Scientist: The target is a cysteine-rich small domain-containing protein from Pseudomonadota.

Target sequence: MQPKDTTTNEAYKGFTNSDCPFYPCHPGVKREFNCLFCYCPLSALECPGNYQVFVSANGVTRKDCSACTLPHDGYRQSWNFIQKWLERPVHWRGLPQTRRYPQQPENALPDETTGA

Starting nanobody, numbered sequentially: DVQLVESGGGSVQAGGSLRLSCAASGKTDYLLMMGWFRQAPGKEREGVAAGNTFFGPTYYADSVKGRFTVSLDNAENTVYLQMNSLKPEDTALYYCAAIDLHDYLYTHRGRFSYWGQGTQVTVSS

Backbone model:
């Protein structure tokens, strides 16, 4: 699917629903709050998100993504991230997240021991 | 495999500026983060600055905050380090490093798996 020829804007990359009763549903979003991926396309996939694992009332293992900001932090940024990640989809193994994908300046690096 | 090549090192007087570049080549489609490390003689290698390919800078060492700026050009698979207000203490061999998606997802922690050969930065007083 391609953008219609009537516009060159990037409005399709995100929007903010500030009238949502849950807004803002993810703490720590620093850029435009992107509601486009409220139901994250990566939910059933291996992803770099900050999620925890829980078992729903009907016995299904699921991700709790309430602390994750990756699909919500900026329109262009989160759009580009989601599009790239979906190029190589891998089914989620149902396991806890042991790694994070940092998005903001912090006083810590990812693990640097490889190559030392 | 990914190859990283640094450039832009050299000698400069204290207070001066240098801009380092690191170009990635090979299987670069899935690079997630790129960054800079440095090692002075007799010291351990330390992280300087890093950024992720979608959200920009993620790390600066306290010793370089406000003086150094990391930036990434995803179209060129290149990371830059703009170094301003250089001090003799910044003298070191500067290494570019990178993490790809598969290493990040399938190791215990994300690790910098690719390293350049280094470029020397010398700051005279």
């Amino acid at each position: 699917m391609q953008p219609k020829d009537t516009t060159t804007n990037e409005a399709y990359k995100g929007f903010t629903n500030s009238d949502c009763p849950f807004y803002p549903c993810h703490p720590g979003v620093k850029r435009e709050f992107n509601c486009l991926f409220c139901y994250c396309p990566l939910s059933a996939l291996e992803c770099p998100g900050n999620y925890q694992v829980f078992v729903s009332a009907n016995g299904v293992t699921r991700k709790d993504c309430s602390a994750c900001t990756l699909p919500h932090d900026g329109y262009r940024q989160s759009w580009n991230f989601i599009q790239k990640w979906l190029e190589r989809p891998v089914h989620w193994r149902g396991l806890p997240q042991t790694r994070r994908y940092p998005q903001q300046p912090e006083n810590a690096l990812p693990d640097e021991t490889t190559g030392a | 495999d990914v190859q990283l090549v640094e450039s832009g090192g050299g000698s400069v007087q204290a207070g001066g500026s240098l801009r380092l570049s690191c170009a990635a080549s090979g299987k670069t489609d899935y690079l997630l983060m790129m960054g800079w490390f440095r090692q002075a003689p007799g010291k351990e290698r330390e992280g300087v600055a890093a950024g992720n390919t979608f959200f920009g800078p993620t790390y600066y060492a306290d010793s370089v905050k406000g003086r150094f700026t990391v930036s990434l050009d995803n179209a060129e698979n290149t990371v830059y380090l703009q170094m301003n207000s250089l001090k003799p203490e910044d003298t070191a061999l500067y290494y570019c490093a990178a993490i790809d998606l598969h290493d990040y997802l399938y190791t215990h922690r994300g690790r910098f798996s690719y390293w350049g050969q280094g470029t020397q930065v010398t700051v005279s007083s």

Colleague: Every structure and effect here is computed, with no experimental confirmation.

Scientist: The first mutant makes R109T and F112L in the nanobody's CDR3. Arg109 grazes target Arg99, while Phe112 rests on target Pro110 and Glu112 and shares a backbone hydrogen bond with Asp111. Is that predicted to harm or help?

Colleague: It harms greatly, leaving no reliable pose. Leucine may cover the proline less well than a ring, but either change could be responsible. The starting design remains the reference.

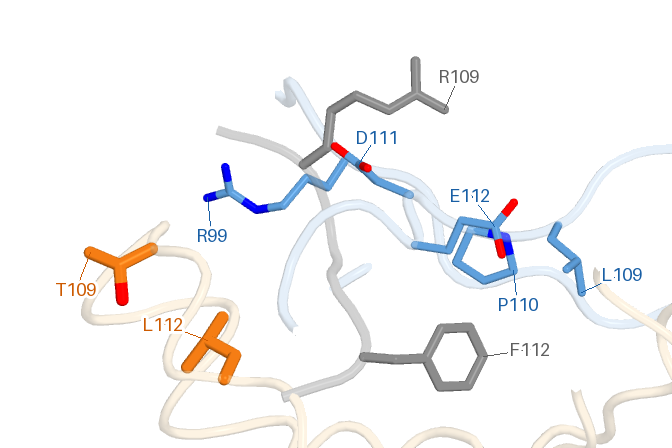
F112L and R109T overlaid on the reference pose near target Arg99 and Pro110, with old side chains gray, new ones orange and target residues blue. In every panel, a dashed line is a polar contact in that particular model; the text counts only contacts that most of the models share.

Scientist: How does P57G with H108R fare in the model? Pro57 in CDR2 brushes target Gln104 and Pro105, and His108 in CDR3 brushes Arg99.

Colleague: Far worse, with no convincing placement. Such light contacts explain little, though glycine may loosen the loop and arginine may repel target Arg99.

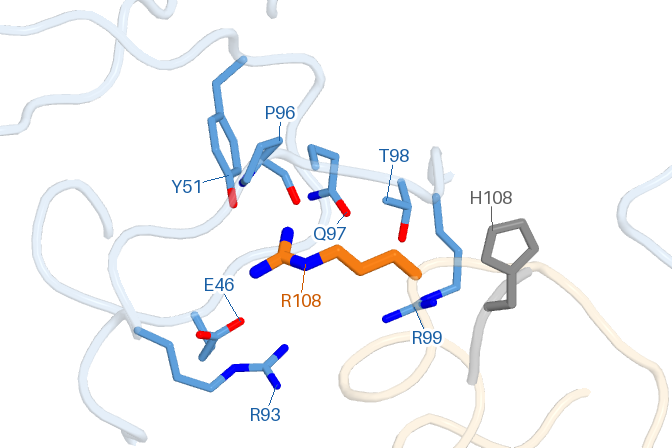
H108R overlaid on the reference pose near target Glu46 and Arg99.

Scientist: Do L32Y and P57H make a weaker or stronger predicted partner? Leu32 in CDR1 contacts target Trp85 and Tyr101, and Pro57 has only those light contacts.

Colleague: Apparently neither, so the reference stays. The pose shifts: Tyr32 meets target Phe81 and Tyr101, and His57 hydrogen-bonds to Tyr101. Losses elsewhere, including nanobody Phe37 against target Leu109, may cancel the gains.

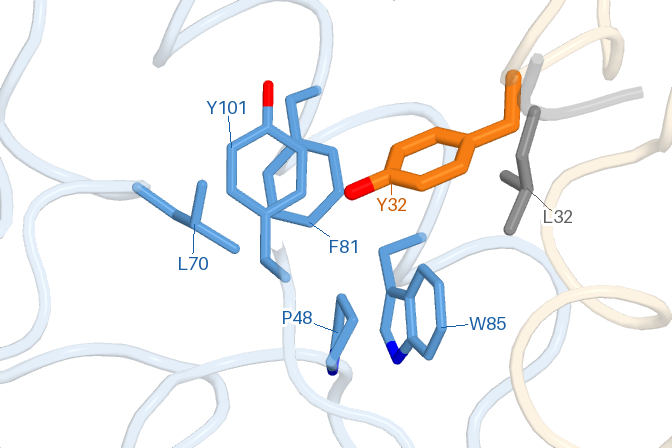
L32Y beside target Phe81, Trp85 and Tyr101.

Scientist: Are H102E and F112R expected to increase affinity? His102 in CDR3 skims target Arg88, and Phe112 lies on Pro110.

Colleague: No, a large decrease is expected, with no dependable pose. Glutamate could suit target Arg88, but arginine plausibly makes a poor substitute for a ring against proline.

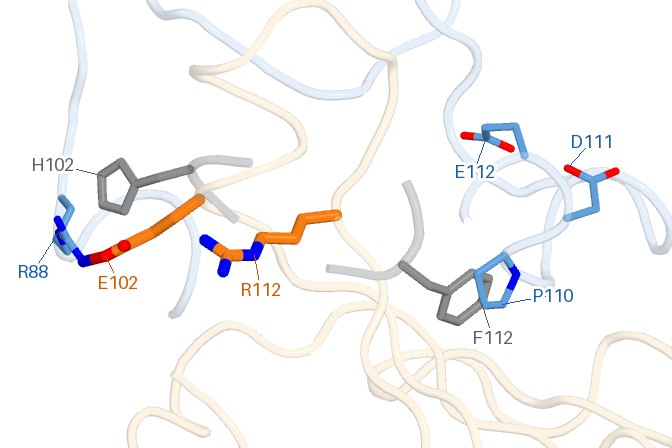
F112R and H102E near target Arg88 and Pro110.

Scientist: Do F55S, T58E, L101D and L105Y tighten or loosen the modelled complex? In CDR2, Phe55 nestles among target Arg31, Leu70, Gln77, Phe81 and Gln103, and Thr58 follows target residues 102 to 106. Both CDR3 leucines touch target Trp85.

Colleague: They loosen it drastically, and no clear pose emerges. Putting serine and aspartate at hydrophobic contacts is a likely cost, though the four effects cannot be separated.

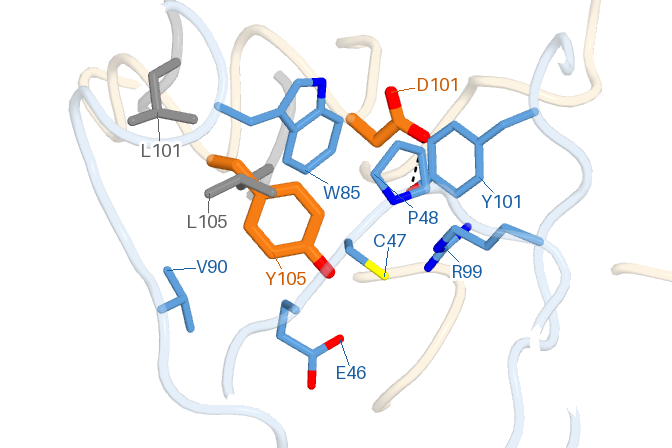
L105Y and L101D around target Pro48, Trp85 and Arg99.

Scientist: Are D29R and R111H a predicted improvement? Asp29 in CDR1 bonds through its backbone to target Lys84, and Arg111 in CDR3 contacts Asp111 and Thr114.

Colleague: No, a step backward, and the pose is uncertain. Charge may matter, since one arginine arrives beside a target lysine and another leaves a target aspartate.

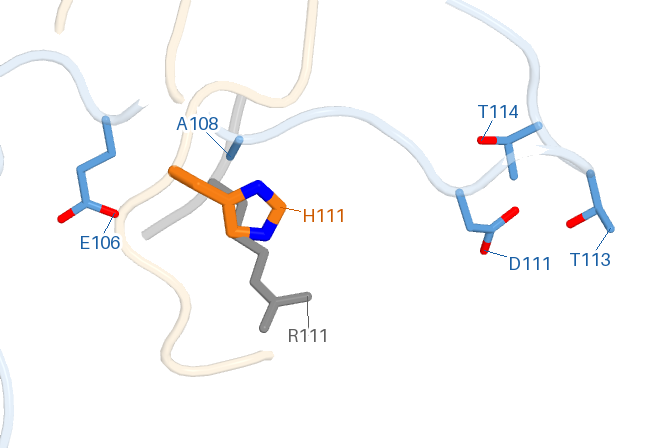
R111H near target Asp111 and Thr114.

Scientist: Are N52D, F55Q, Y106F and R109G harmful or helpful in the model? Asn52 in CDR2 touches target Tyr101 and bonds to the Pro102 backbone. Phe55 sits by target Leu70 and Phe81, while Tyr106 and Arg109 in CDR3 graze Val90 and Arg99, respectively.

Colleague: Very harmful, with no trustworthy pose. Losing the well-surrounded Phe55 ring is a plausible cause, though unproven.

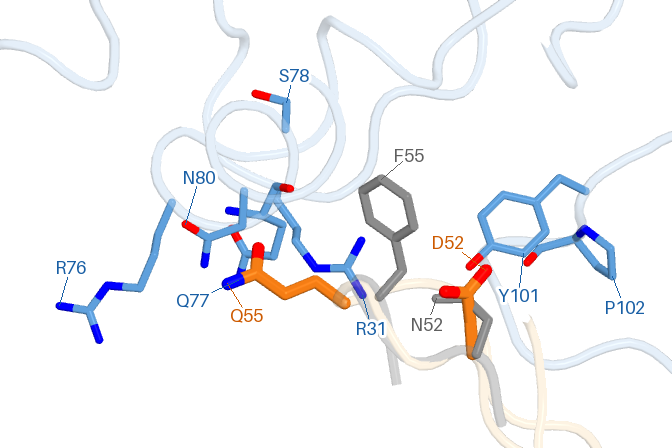
F55Q and N52D overlaid on the reference pose near target Arg31, Gln77 and Tyr101.

Scientist: How do F55M and G110E compare in the prediction? Phe55 occupies that same niche, and Gly110 in CDR3 lightly meets target Arg99, Pro110 and Asp111.

Colleague: Much worse, again without a settled pose. Methionine is hydrophobic but lacks a flat ring, and glutamate may crowd a spot that suits glycine.

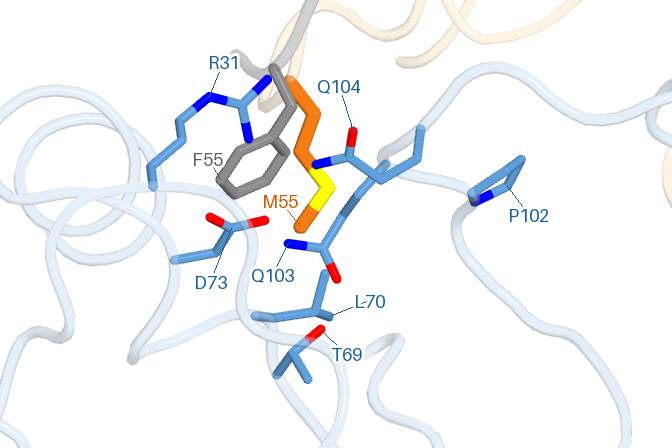
F55M overlaid on the reference pose near target Arg31 and Leu70.

Scientist: Do T58R and T107S give a weaker or stronger partner? Thr58 lies along target Pro102 to Gln104, with a backbone bond to Glu106. Thr107 in CDR3 has no consistent contact.

Colleague: Far weaker, the model suggests, and it finds no credible pose. A long arginine may not fit along that stretch, although Thr107 could matter for loop shape.

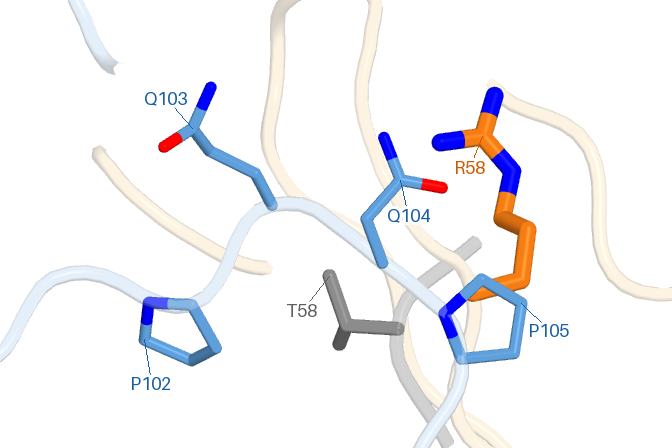
T58R overlaid on the reference pose beside target Pro102 to Pro105.

Scientist: Are N52D, P57Y, H102Y and R111E expected to raise affinity? Asn52 contacts target Tyr101 and Pro102, and Arg111 contacts Asp111 and Thr114. Pro57 and His102 only skim the target.

Colleague: Yes, an increase is expected, and this becomes the reference. Asp52 hydrogen-bonds to target Tyr101. Tyr57 bonds to target Asp73 and lies against Tyr101 and Gln103, while Tyr102 reaches Trp85, Arg88 and the Lys84 backbone. Glu111 makes only light contact. The tyrosines probably fill underused space, though no change is tested alone. N52D also appeared in a much poorer mutant, so its company matters.

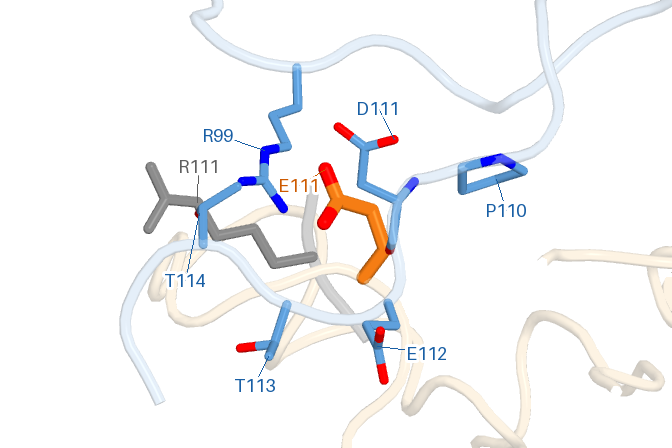
R111E near target Arg99 and Asp111.

Scientist: In the model, do Y30D and Y106L tighten or loosen the complex? Tyr30 in CDR1 leans on target Lys84 and Arg88 and bonds to Glu87. Tyr106 now touches target Trp85.

Colleague: They tighten it, and both carry forward. Asp30 forms a salt bridge with target Lys84, and Leu106 contacts both Trp85 and Val90. Charge pairing and a snugger hydrophobic fit could each contribute.

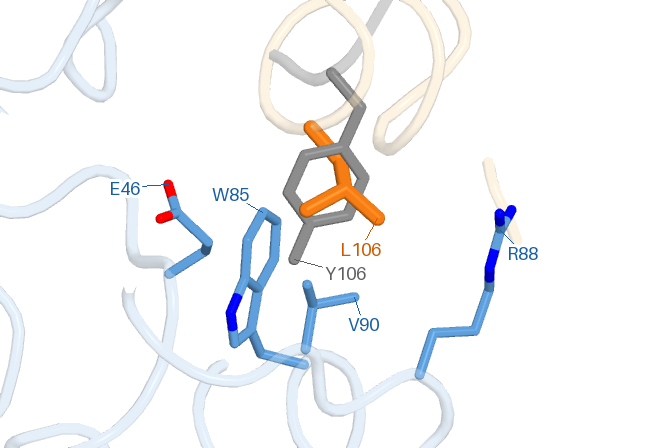
Y106L among target Trp85, Arg88 and Val90.

Scientist: Are L32M, Y57P, I99L and E111D predicted to improve on that? Leu32 rests on target Tyr101 and Pro102, and Tyr57 bonds to Asp73. In CDR3, Ile99 brushes target Pro110, and Glu111 now forms a salt bridge with Arg99.

Colleague: No, a large step backward, with no reliable pose. Proline cannot supply tyrosine's hydrogen bond, and the shorter aspartate may miss target Arg99.

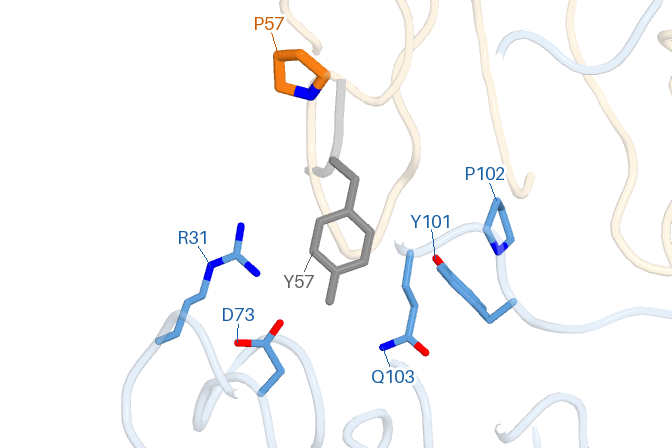
Y57P overlaid on the reference pose near target Asp73, Tyr101 and Gln103.

Scientist: Should L32I and D52Q harm or help? Both old residues contact target Tyr101, Asp52 with a hydrogen bond, and Leu32 also touches Pro102.

Colleague: They are predicted to harm. Both still touch target Tyr101, but Ile32 loses Pro102, and Gln52 bonds to the Pro102 backbone instead. Nanobody Tyr57 leaves target Tyr101 and Gln103 for Lys30 and Arg31, suggesting a disturbed fit around Tyr101.

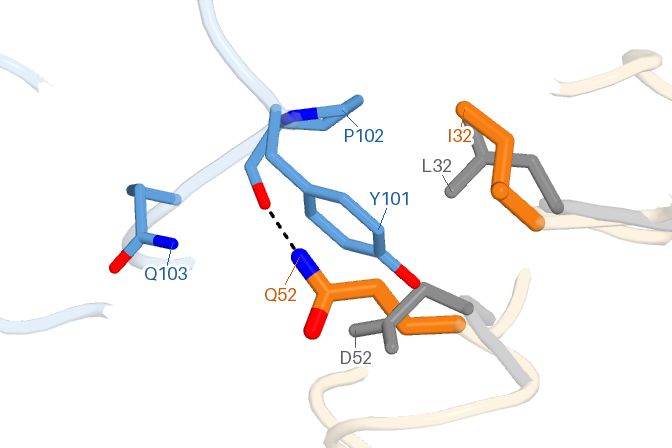
D52Q and L32I beside target Tyr101 and Pro102.

Scientist: How does the mutant with L32T and G56S fare computationally? Leu32 covers target Tyr101 and Pro102, and Gly56 in CDR2 grazes Arg31.

Colleague: Worse. Thr32 adds hydrogen bonds to target Tyr101 and Ser56 still grazes Arg31, but the pose shifts, and nanobody Tyr57 and Leu105 lose Tyr101. The new bonds apparently fail to repay the lost packing.

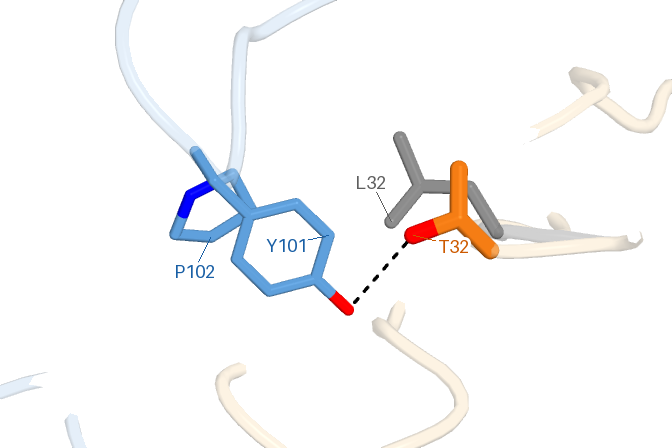
L32T beside target Tyr101 and Pro102.

Scientist: Do F55S and Y59W make a weaker or stronger modelled partner? Phe55 now contacts target Leu70, Asp73, Gln77, Ser78, Phe81 and Tyr101. Tyr59 in CDR2 bonds to the target's Pro102 backbone and touches Pro105, Ala108 and Leu109.

Colleague: Much weaker, it appears, with no firm pose. Serine probably leaves the Phe55 niche empty, and tryptophan may be too bulky.

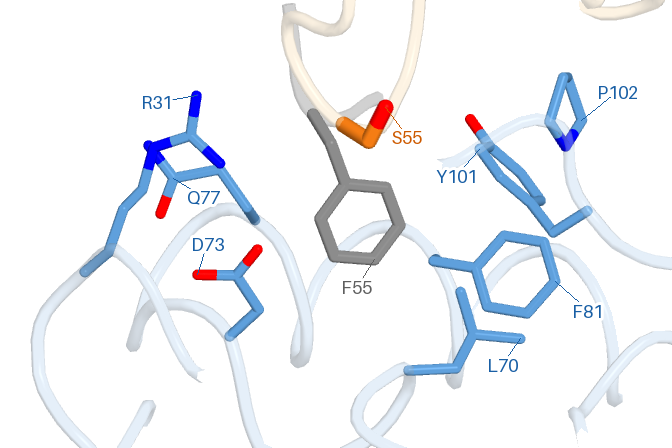
F55S overlaid on the reference pose among target Leu70, Phe81 and Tyr101.

Scientist: Are Y59A and Y102F expected to increase affinity? Tyr59 has the contacts just described, and Tyr102 meets target Lys84 and Arg88, bonding to the Lys84 backbone.

Colleague: Yes, an increase is expected, giving a new reference. Ala59 keeps only target Leu109, while Phe102 loses the hydrogen bond and adds Trp85. That ring contact may help, but the contacts do not explain why losing so much at position 59 is tolerated.

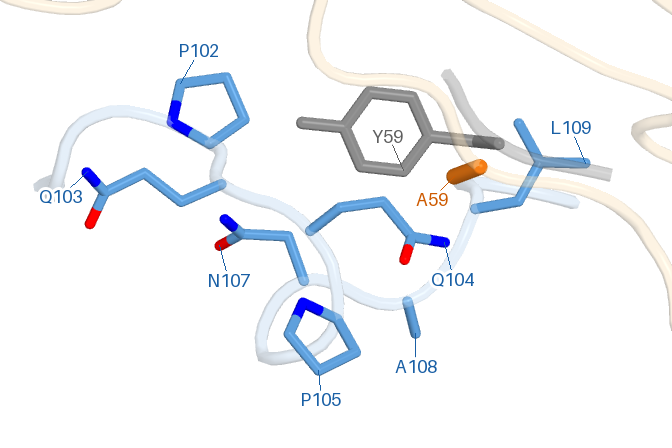
Y59A near target Pro102, Pro105 and Leu109.

Scientist: Do Y104M and E111N tighten or loosen the computed complex? Tyr104 in CDR3 lies against target Arg99 and bonds to it through the backbone. Glu111 now only brushes target Arg99 and Ala116.

Colleague: They loosen it. The pose shifts, Met104 moves to target Trp85 and Tyr101, and Asn111 stays peripheral. Nanobody Phe102 loses target Lys84 and Trp85, so Tyr104 may help hold the loop in position.

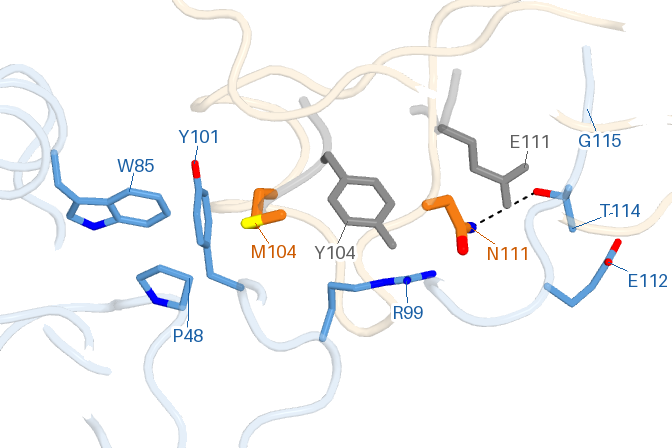
Y104M and E111N near target Trp85, Arg99 and Tyr101.

Scientist: Are M33L, Y57K, L105I and F112I a predicted improvement? Met33 in CDR1 touches target Pro102, Tyr57 meets Asp73, Tyr101 and Gln103, Leu105 contacts Pro48, Trp85, Arg99 and Tyr101, and Phe112 rests on Pro110.

Colleague: No, a step backward. Ile112 keeps target Pro110, but the pose shifts: Leu33 and Lys57 move toward Pro105, and Ile105 trades Tyr101 for Arg100. Less packing around target Tyr101 is again a plausible reason.

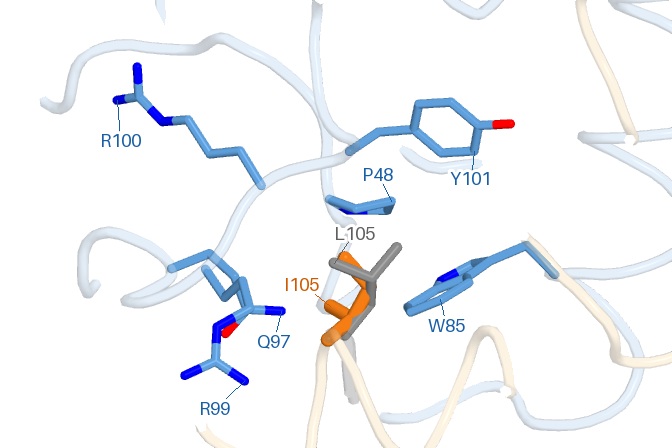
L105I among target Pro48, Trp85, Arg99 and Tyr101.

Scientist: Which design is best overall?

Colleague: The one carrying Y30D, N52D, P57Y, Y59A, H102F, Y106L and R111E. It is predicted to bind far better than the start, with a confidently modelled interface.

Final sequence: DVQLVESGGGSVQAGGSLRLSCAASGKTDDLLMMGWFRQAPGKEREGVAAGDTFFGYTAYADSVKGRFTVSLDNAENTVYLQMNSLKPEDTALYYCAAIDLFDYLLTHRGEFSYWGQGTQVTVSS

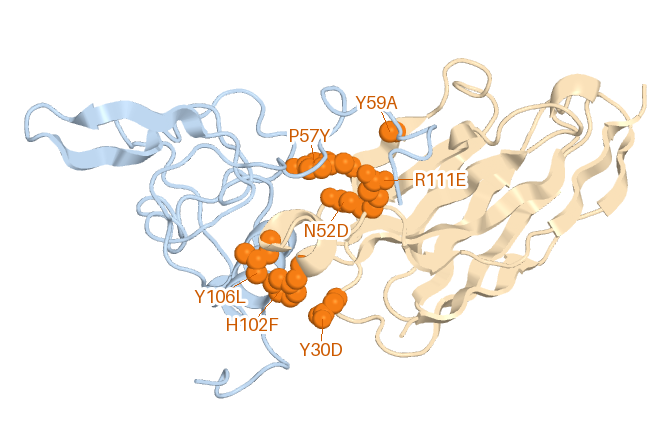
The whole final complex, with the target pale blue, the nanobody pale orange and side chains that differ from the start as orange spheres.

Scientist: What does this target want from a binder?

Colleague: The predictions favor aromatic and hydrophobic packing around target Phe81, Trp85 and Tyr101. Nanobody Phe54 and Phe55 cover target Phe81, while Leu101, Phe102, Leu105 and Leu106 surround Trp85. Target Tyr101 takes the nanobody's Leu32, Asp52 and Tyr57, whose hydroxyl can reach target Asp73. At the edges, the favored design pairs an acid at 30 with target Lys84, Tyr104 with target Arg99 and Phe112 with target Pro110, and keeps position 59 small.

Avoid replacing Phe55 or Phe112, putting long charged side chains at 58, or trading packing on target Tyr101 for extra hydrogen bonds. Every mutant combines changes, so each preference for a single position remains an inference.